# Reading a minibinder interface on an SMI1/KNR4 family protein

The surface that the binder covered was largely helical, with loops and strands contributing at its margins. It combined an acidic helix bearing an exposed methionine, a nonpolar patch built around a phenylalanine and a valine, and a rim of polar and charged side chains. It belonged to an SMI1/KNR4 family protein from Comamonadaceae, possibly a single domain of that protein, and the binder was a helical minibinder of 89 residues.

Target sequence: MPLQFFDASLVGPFSKRELDEMKDMVRADFPSFEFDPSYVHVVEEFNGGRPSTRYFRTRDGQLAPPIERFLHYTAGHDLKDHQLGFLNANVFWSALENRLGALLPFAVLANNDALCFDCGSGEAQVVLWSNERSGEGGPSYEHVADSFGDFCAALSSVTTE

Starting binder: MPLTEEERRERRAAFFNRGGPDSEAYYMYKLGQLAYDVGLDPVTDVLEVGVSPEDLKEMVRLLERVKSEGDEEAREEVRRIAERVLRER

Co-folded model of the target and the binder:
Amino acid sequence: MPLQFFDASLVGPFSKRELDEMKDMVRADFPSFEFDPSYVHVVEEFNGGRPSTRYFRTRDGQLAPPIERFLHYTAGHDLKDHQLGFLNANVFWSALENRLGALLPFAVLANNDALCFDCGSGEAQVVLWSNERSGEGGPSYEHVADSFGDFCAALSSVTTE
Amino acid sequence: MPLTEEERRERRAAFFNRGGPDSEAYYMYKLGQLAYDVGLDPVTDVLEVGVSPEDLKEMVRLLERVKSEGDEEAREEVRRIAERVLRER
């Protein structure tokens, strides 16, 4: 199933400035990392969107918690619900940096874990990061897909294949 | 050359401070970093359910005292605020 979104899931206007500032901060940490162009397109069209195709599996076949929302690029003063401020992509990444290592979060799950790009890999693999299990020993995560495109192609609107 | 942890923290603090020292984004960033530094993981759950600006600022102030002075009373107060916020969601 291709990635799809509920129409009513948007959190506020997409800000190109917010995305560009995020890119600048990421480049300082990970000079070789580039956002997948298909990811950039998704966030430009469906900023902070809640996927209707919300189910996926880790590489070992286990059903993951469903996706709640993509992290957003809306300036705080433009948010429709100010309680979504922590889900700004740069805020989320920066506040949790010490638990993320080389991981760059892009979506939050229903159990408050996150999907991340692995900026330490050459192809920005998609991984499932566990907030509770991560700490001084580094991030705890499971592999999901080799690319954002592969991840999107594997999404489902139901819990069965 | 990768930035050191201190250099990254300074750069991020400066970035979030551009919205003003009282900006909600700045306080959310500070709260996450401080909670990690002092080992109070339940505080991040509070951010995910939403925190009033007043509670956000107070938790940051208290955690700064925990980190700089080992202030046990401040640690207990942060825990009490977090429990109240989570209970009221």

All structures and binding outcomes described here came from computation, and none was measured. At each step, a script mutated the best design so far, called the incumbent, and the variant was compared with it.

## Step 1: L47S

On the matter of L47S, predicted binding suffered. Leu47, in the binder's third helix, had rested against the target's Phe86, and with serine in its place the complex could not be modelled reliably. Serine is small and polar, so it probably could not cover the aromatic ring as leucine had. The incumbent stayed.

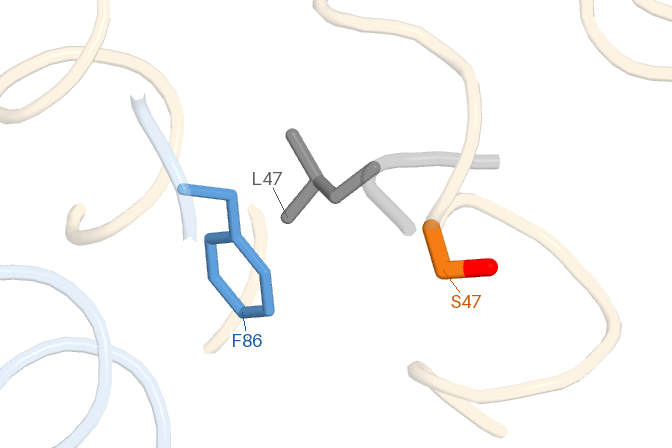
L47S beside the target's Phe86, with the variant laid onto the earlier pose and, as in all close-ups, the old side chain gray, the new one orange and target residues blue. In every panel, a dashed line is a polar contact in that particular model; the text follows the consensus of the predictions, so the two can differ.

## Step 2: D45N

It would seem that D45N left predicted affinity higher. Asp45, also in helix 3, had made no lasting contact, and the asparagine only grazed the target's Arg99 and Asn131. More happened nearby, where the binder's Thr44 gained a hydrogen bond to Arg99 and its Glu48 switched its hydrogen bond from the target's Asn112 to Asn131. The binder's Glu24 lost its bond to the target's His82, and its Tyr36 came off Arg99.

Asparagine keeps the shape of aspartate without the charge, which may have helped this acidic stretch of the binder settle against the polar rim. The variant became the incumbent.

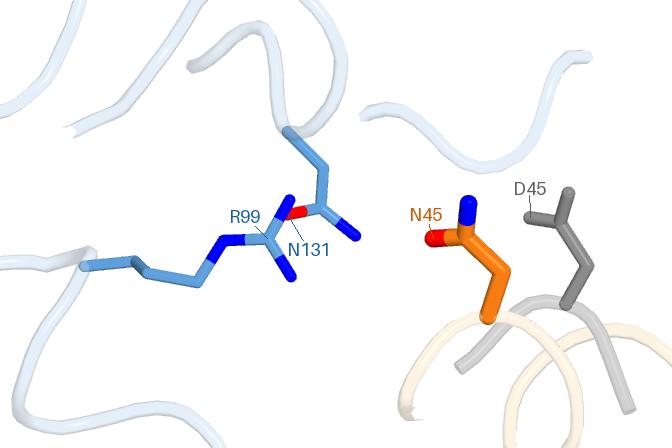
D45N with the target's Arg99 and Asn131.

## Step 3: F15Q

The binder was changed by F15Q, and what followed for predicted binding was severe impairment. Phe15, in helix 1, had lain against the target's Glu21, Met25 and Asn90, whereas the glutamine variant found no dependable placement. A broad, rigid ring can cover both methionine and the carbon portions of polar side chains, and a flexible amide was presumably a poor substitute. Phe15 was retained.

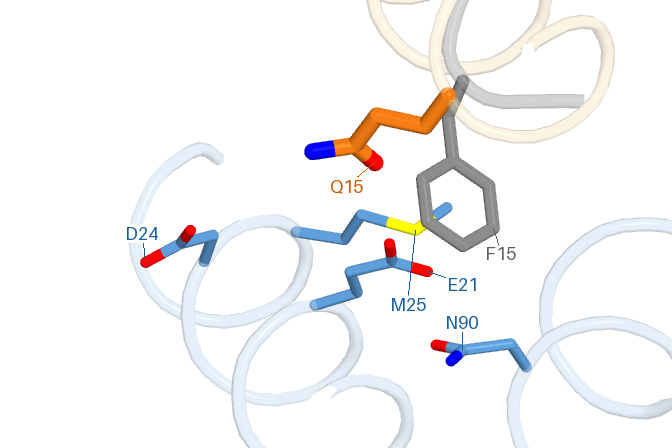
F15Q with the target's Glu21, Asp24, Met25 and Asn90.

## Step 4: R11Y

With R11Y, modelled binding suffered badly. Arg11, one turn earlier in helix 1, had leaned on the target's Met25 and Ala28, and tyrosine left the binder's position uncertain. Arginine offers a bendable carbon chain for packing and a positive tip suited to an acidic neighborhood. A stiff, neutral ring probably fitted that setting less well, and the mutation was dropped.

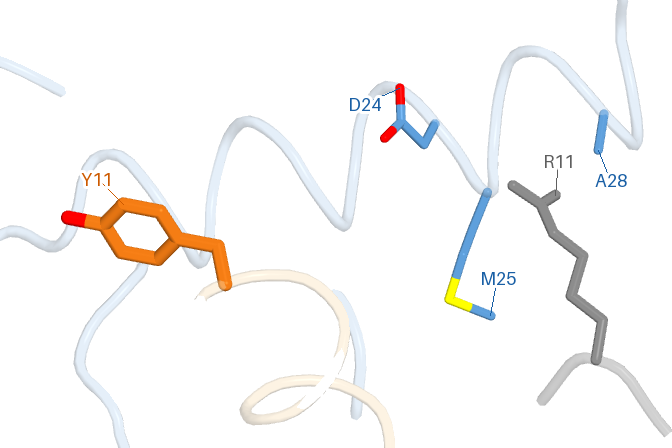
R11Y, laid onto the earlier pose, with the target's Asp24, Met25 and Ala28.

## Step 5: F16Y

It would seem that F16Y left computed affinity lower. Phe16, in helix 1, had touched the target's Asn90, Val91 and Ser94. Tyrosine kept Asn90 and Val91 and added a hydrogen bond to the target's Asn88, but the binder shifted. Although its Glu24 regained the target's His82, its Arg12 lost a hydrogen bond to Ser94, its Phe15 left Met25 and its Met28 left Val91.

Making room for the hydroxyl apparently cost more than the new hydrogen bond returned. The incumbent was unchanged.

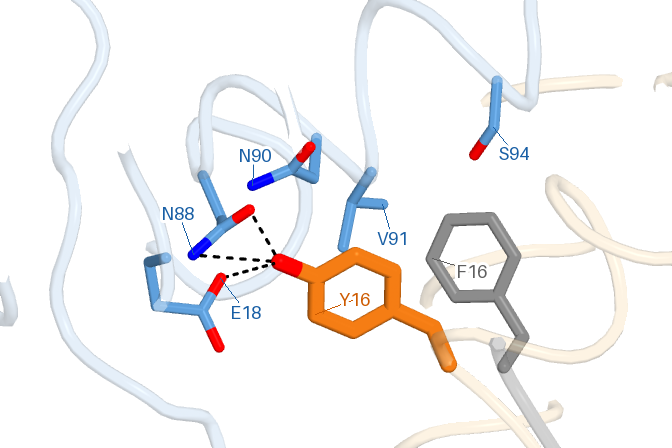
F16Y with the target's Glu18, Asn88, Asn90, Val91 and Ser94.

## Step 6: R12L

The next change was R12L, and the predicted consequence was a large loss of binding. From helix 1, Arg12 had packed against the target's Met25, Trp93, Ser94 and Glu97, formed salt bridges with Asp29 and Glu97, and hydrogen-bonded to Ser94. The leucine variant yielded no trustworthy complex. Leucine has neither the reach nor the charge to join those acidic residues, which is the likely explanation. Arg12 stayed.

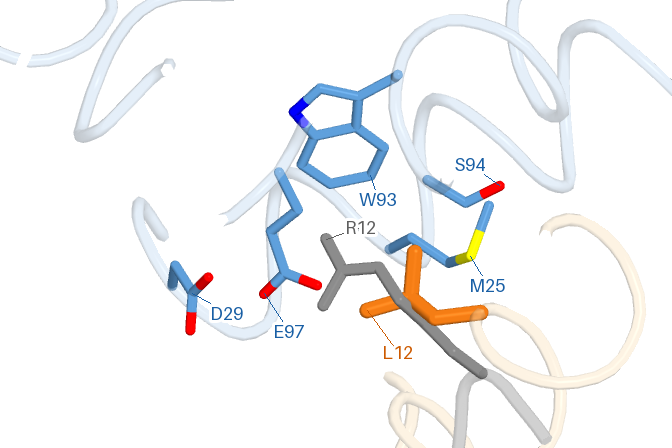
R12L with the target's Met25, Asp29, Trp93, Ser94 and Glu97.

## Step 7: L47V

As for L47V, predicted binding fell sharply. The binder again gave up the leucine that met the target's Phe86, and again could not be placed with confidence. Valine is nonpolar but shorter, and its branch next to the backbone suits a helix less well. Taken with the serine result, this suggested that the position needed leucine's reach as well as its nonpolar character. Leu47 remained.

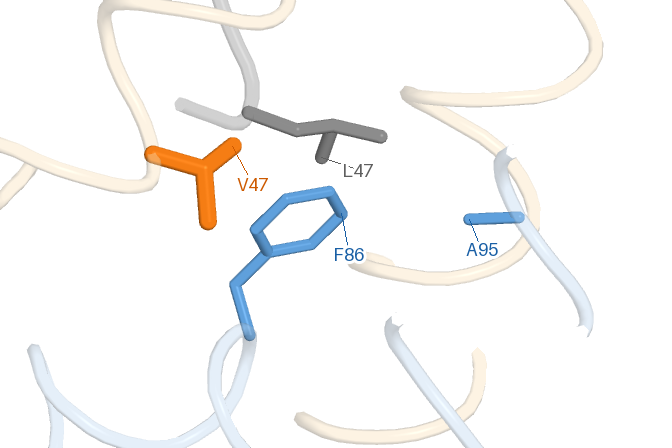
L47V with the target's Phe86 and Ala95.

## Step 8: E5R/M28Y/V51I

It would seem that E5R/M28Y/V51I left expected affinity higher. In helix 1, Glu5 had merely brushed the target's Asn98, whereas Arg5 hydrogen-bonded to it. In helix 2, Tyr28 took over the contacts of Met28 with the target's Gly85, Phe86 and Val91. Loop position 51 had no regular target contact as either valine or isoleucine. Elsewhere, the binder's Arg18 no longer sat near the similarly charged Arg17 of the target.

The added hydrogen bond, a broader ring on the nonpolar patch and reduced repulsion were all plausible contributors, but no mutation was tested alone. All three passed into the new incumbent.

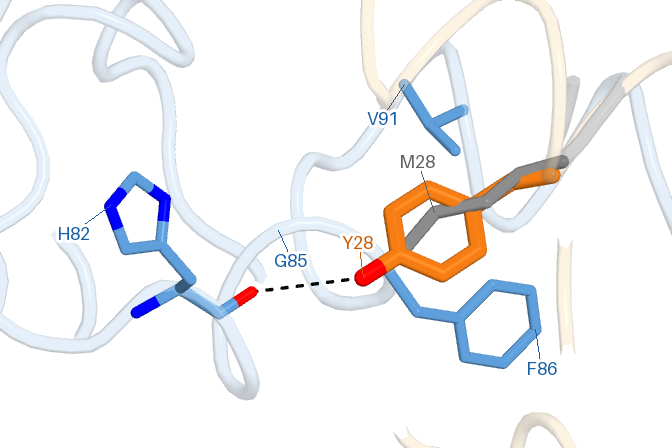
M28Y with the target's His82, Gly85, Phe86 and Val91.

## Step 9: F15L

The binder was altered by F15L, and modelled binding was heavily impaired. Phe15 had been resting on the target's Glu21 and Met25. Leu15 held no consistent contact, and the binder adopted a different pose. Since both glutamine and leucine had fared poorly, the size and flat face of the ring appeared to matter beyond simple hydrophobicity. The incumbent stood.

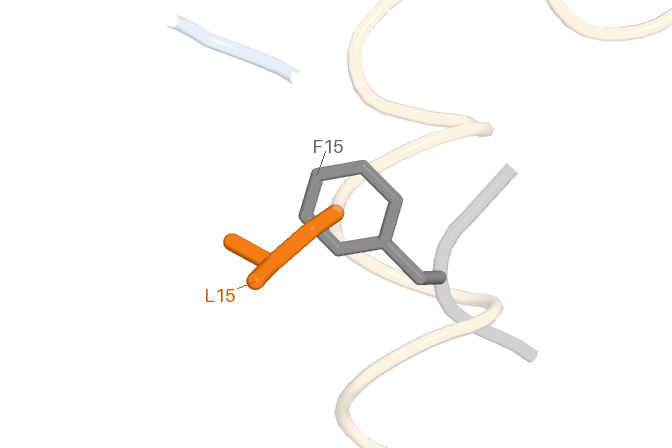
F15L, with the old binder laid onto the new pose and no target residue close enough to be drawn.

## Step 10: R9P/F16Y/Y29H

On the matter of R9P/F16Y/Y29H, predicted binding suffered greatly. In helix 1, Arg9 had only skimmed the target's Glu97, while Phe16 had met Asn90, Val91 and Ser94. Tyr29, in helix 2, had also rested on Ser94. No reliable complex emerged for the variant.

Proline tends to disrupt a helix, histidine is smaller than tyrosine, and F16Y had already been unfavorable alone in an earlier incumbent. The blame could not be divided among them, and none was kept.

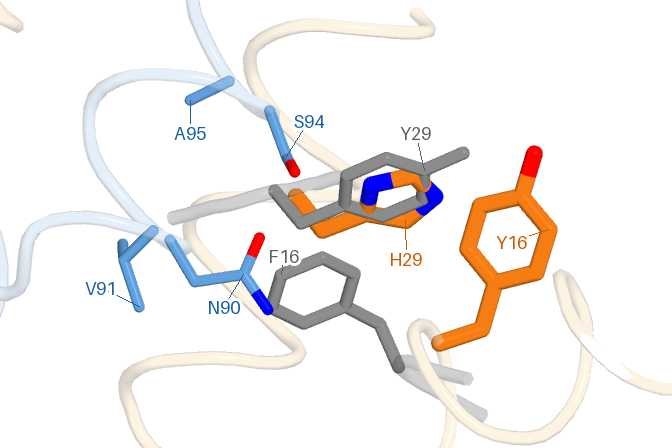
F16Y/Y29H, laid onto the earlier pose, with the target's Asn90, Val91, Ser94 and Ala95.

## Step 11: F16L

It would seem that F16L left predicted affinity higher. Of the target residues that Phe16 had touched, Leu16 kept Val91 and gave up Asn90 and Ser94. Further along helix 1, the binder's Arg11 gained salt bridges with the target's Glu21 and Asp24, and its Arg8 came to rest on Met25. Its Arg12 lost the hydrogen bond to Ser94, and its Phe15 lost contact with Met25.

A somewhat smaller nonpolar residue may have let the helix present its arginines better to the acidic surface. That would also fit the loss seen with the bulkier tyrosine. Leu16 joined the incumbent.

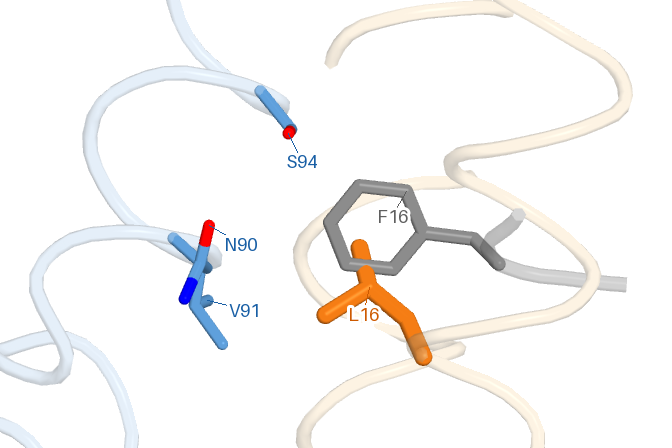
F16L with the target's Asn90, Val91 and Ser94.

## Step 12: A25E

The binder then received A25E, and what followed for computed binding was enhancement. Ala25, in helix 2, had scarcely reached the target's Val91. Glutamate packed against Val91 and Gly76 and hydrogen-bonded to the backbone of Gly76 in the target. The binder's Leu16 also picked up Asn90, and its Arg18 picked up Ala75. Its Arg8 gained a salt bridge with the target's Glu97, while its Arg12 lost the one with Asp29.

The longer side chain probably filled unused space and brought its carboxylate to an available backbone amide. This variant became the incumbent.

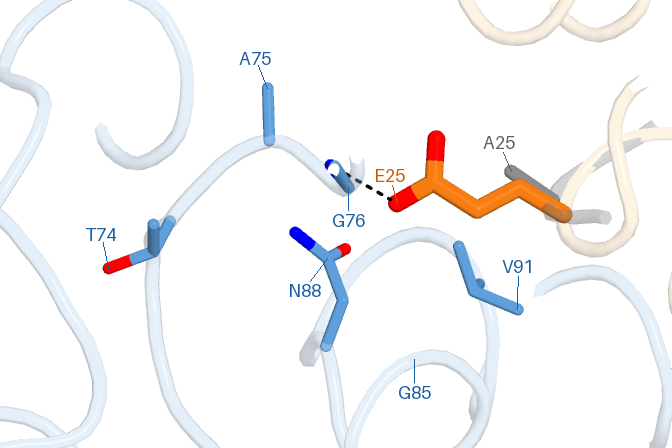
A25E with the target's Thr74, Ala75, Gly76, Gly85, Asn88 and Val91.

## Step 13: R18H

With R18H, expected binding dropped steeply. From the loop after helix 1, the binder's Arg18 had formed a salt bridge with the target's Glu18 and lain against its Ala75. Histidine made no persistent contact, and the binder took up another pose. Being shorter and mostly uncharged at neutral pH, it likely could not maintain the ion pair. Arg18 was kept.

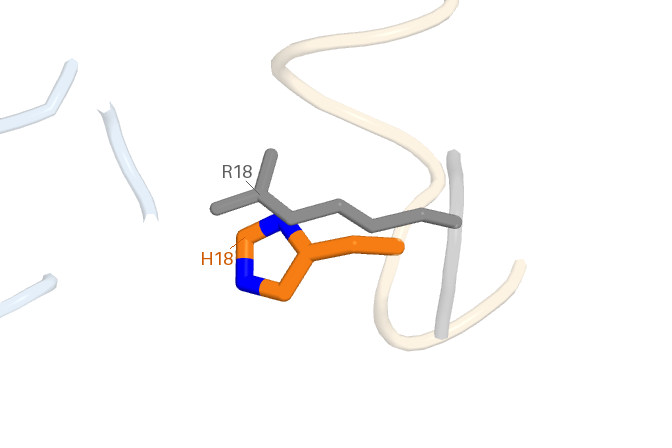
R18H, with the old binder laid onto the new pose and no target residue near enough to be drawn.

## Step 14: Y29T

It would seem that Y29T left modelled affinity lower. The binder's Tyr29 had rested on the target's Ser94, whereas threonine touched Val91 in a shifted pose. The binder's Arg8 and Arg12 gained hydrogen bonds to the target backbone at Met25 and Ser94, respectively. However, Arg12 stopped packing against Met25, and the binder's Arg5 lost its bond to the target's Asn98.

The large ring may have acted as a prop that held the binder at a favorable angle. The incumbent was retained.

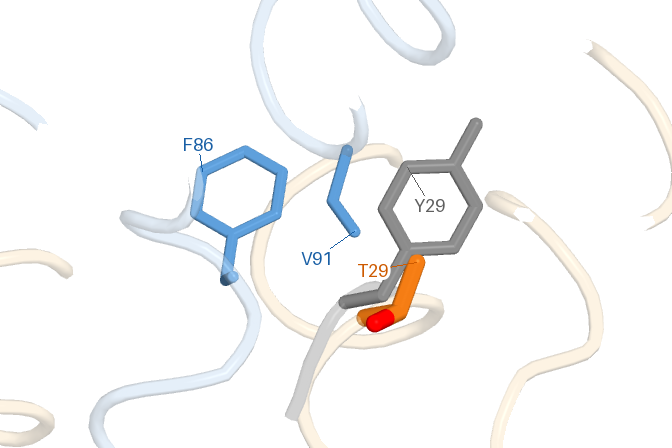
Y29T, with the old binder laid onto the new pose, beside the target's Phe86 and Val91.

## Step 15: L16T

The binder was changed by L16T, and the predicted result was severe impairment. Leu16 had contacted the target's Asn90 and Val91, but threonine kept only Val91, and the pose moved. The binder's Tyr28 and Tyr29 found new contacts, while its Leu3, Arg5 and Arg18 lost the target's Ala28, Asn98 and Ala75, respectively.

Leucine had itself touched only Val91 when introduced, so losing Asn90 did not account for the result. Threonine was probably too small and polar, and less comfortable in a helix. Leu16 stayed.

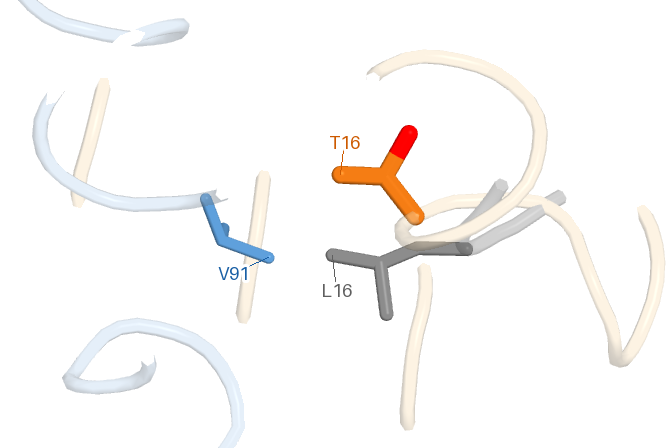
L16T, with the old binder laid onto the new pose, beside the target's Val91.

## The final design

The best design was the incumbent from step 12, which carried E5R/F16L/A25E/M28Y/D45N/V51I. It was predicted to bind far better than the starting design, and its interface was modelled with confidence.

Final binder: MPLTREERRERRAAFLNRGGPDSEEYYYYKLGQLAYDVGLDPVTNVLEVGISPEDLKEMVRLLERVKSEGDEEAREEVRRIAERVLRER

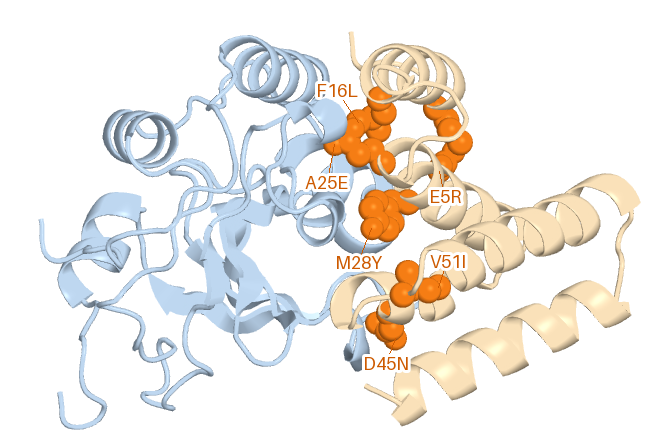
The whole final complex, with the target pale blue, the binder pale orange and the side chains that differ from the start as orange spheres.

## What this target wants from a binder

The predictions favored long, positive side chains facing the target's acidic residues. In the final model, the binder's Arg11 paired with Glu21 and Asp24, Arg12 with Glu97, and Arg18 with Glu18. Its Arg8, never mutated, paired with Asp29 and Glu97. The arginines at 8, 11 and 12 also packed around the target's Met25.

Nonpolar positions on the binder needed particular shapes. The predictions favored a phenylalanine ring at 15, a mid-sized leucine at 16 against the target's Val91, tyrosine at 29 over its Ser94, and leucine at 47 against its Phe86. Tyr28 also covered the nonpolar patch, though its benefit, like that of Arg5, was never isolated.

At the edges, the predictions favored glutamate at binder position 25, reaching the backbone of the target's Gly76, and neutral asparagine at 45, which ended up hydrogen-bonded to the target's Asn131 and the backbone of Glu132. They argued against removing the charge at 11, 12 or 18, shrinking the side chains at 15, 29 or 47, and placing either a bulkier ring or a small polar residue at 16.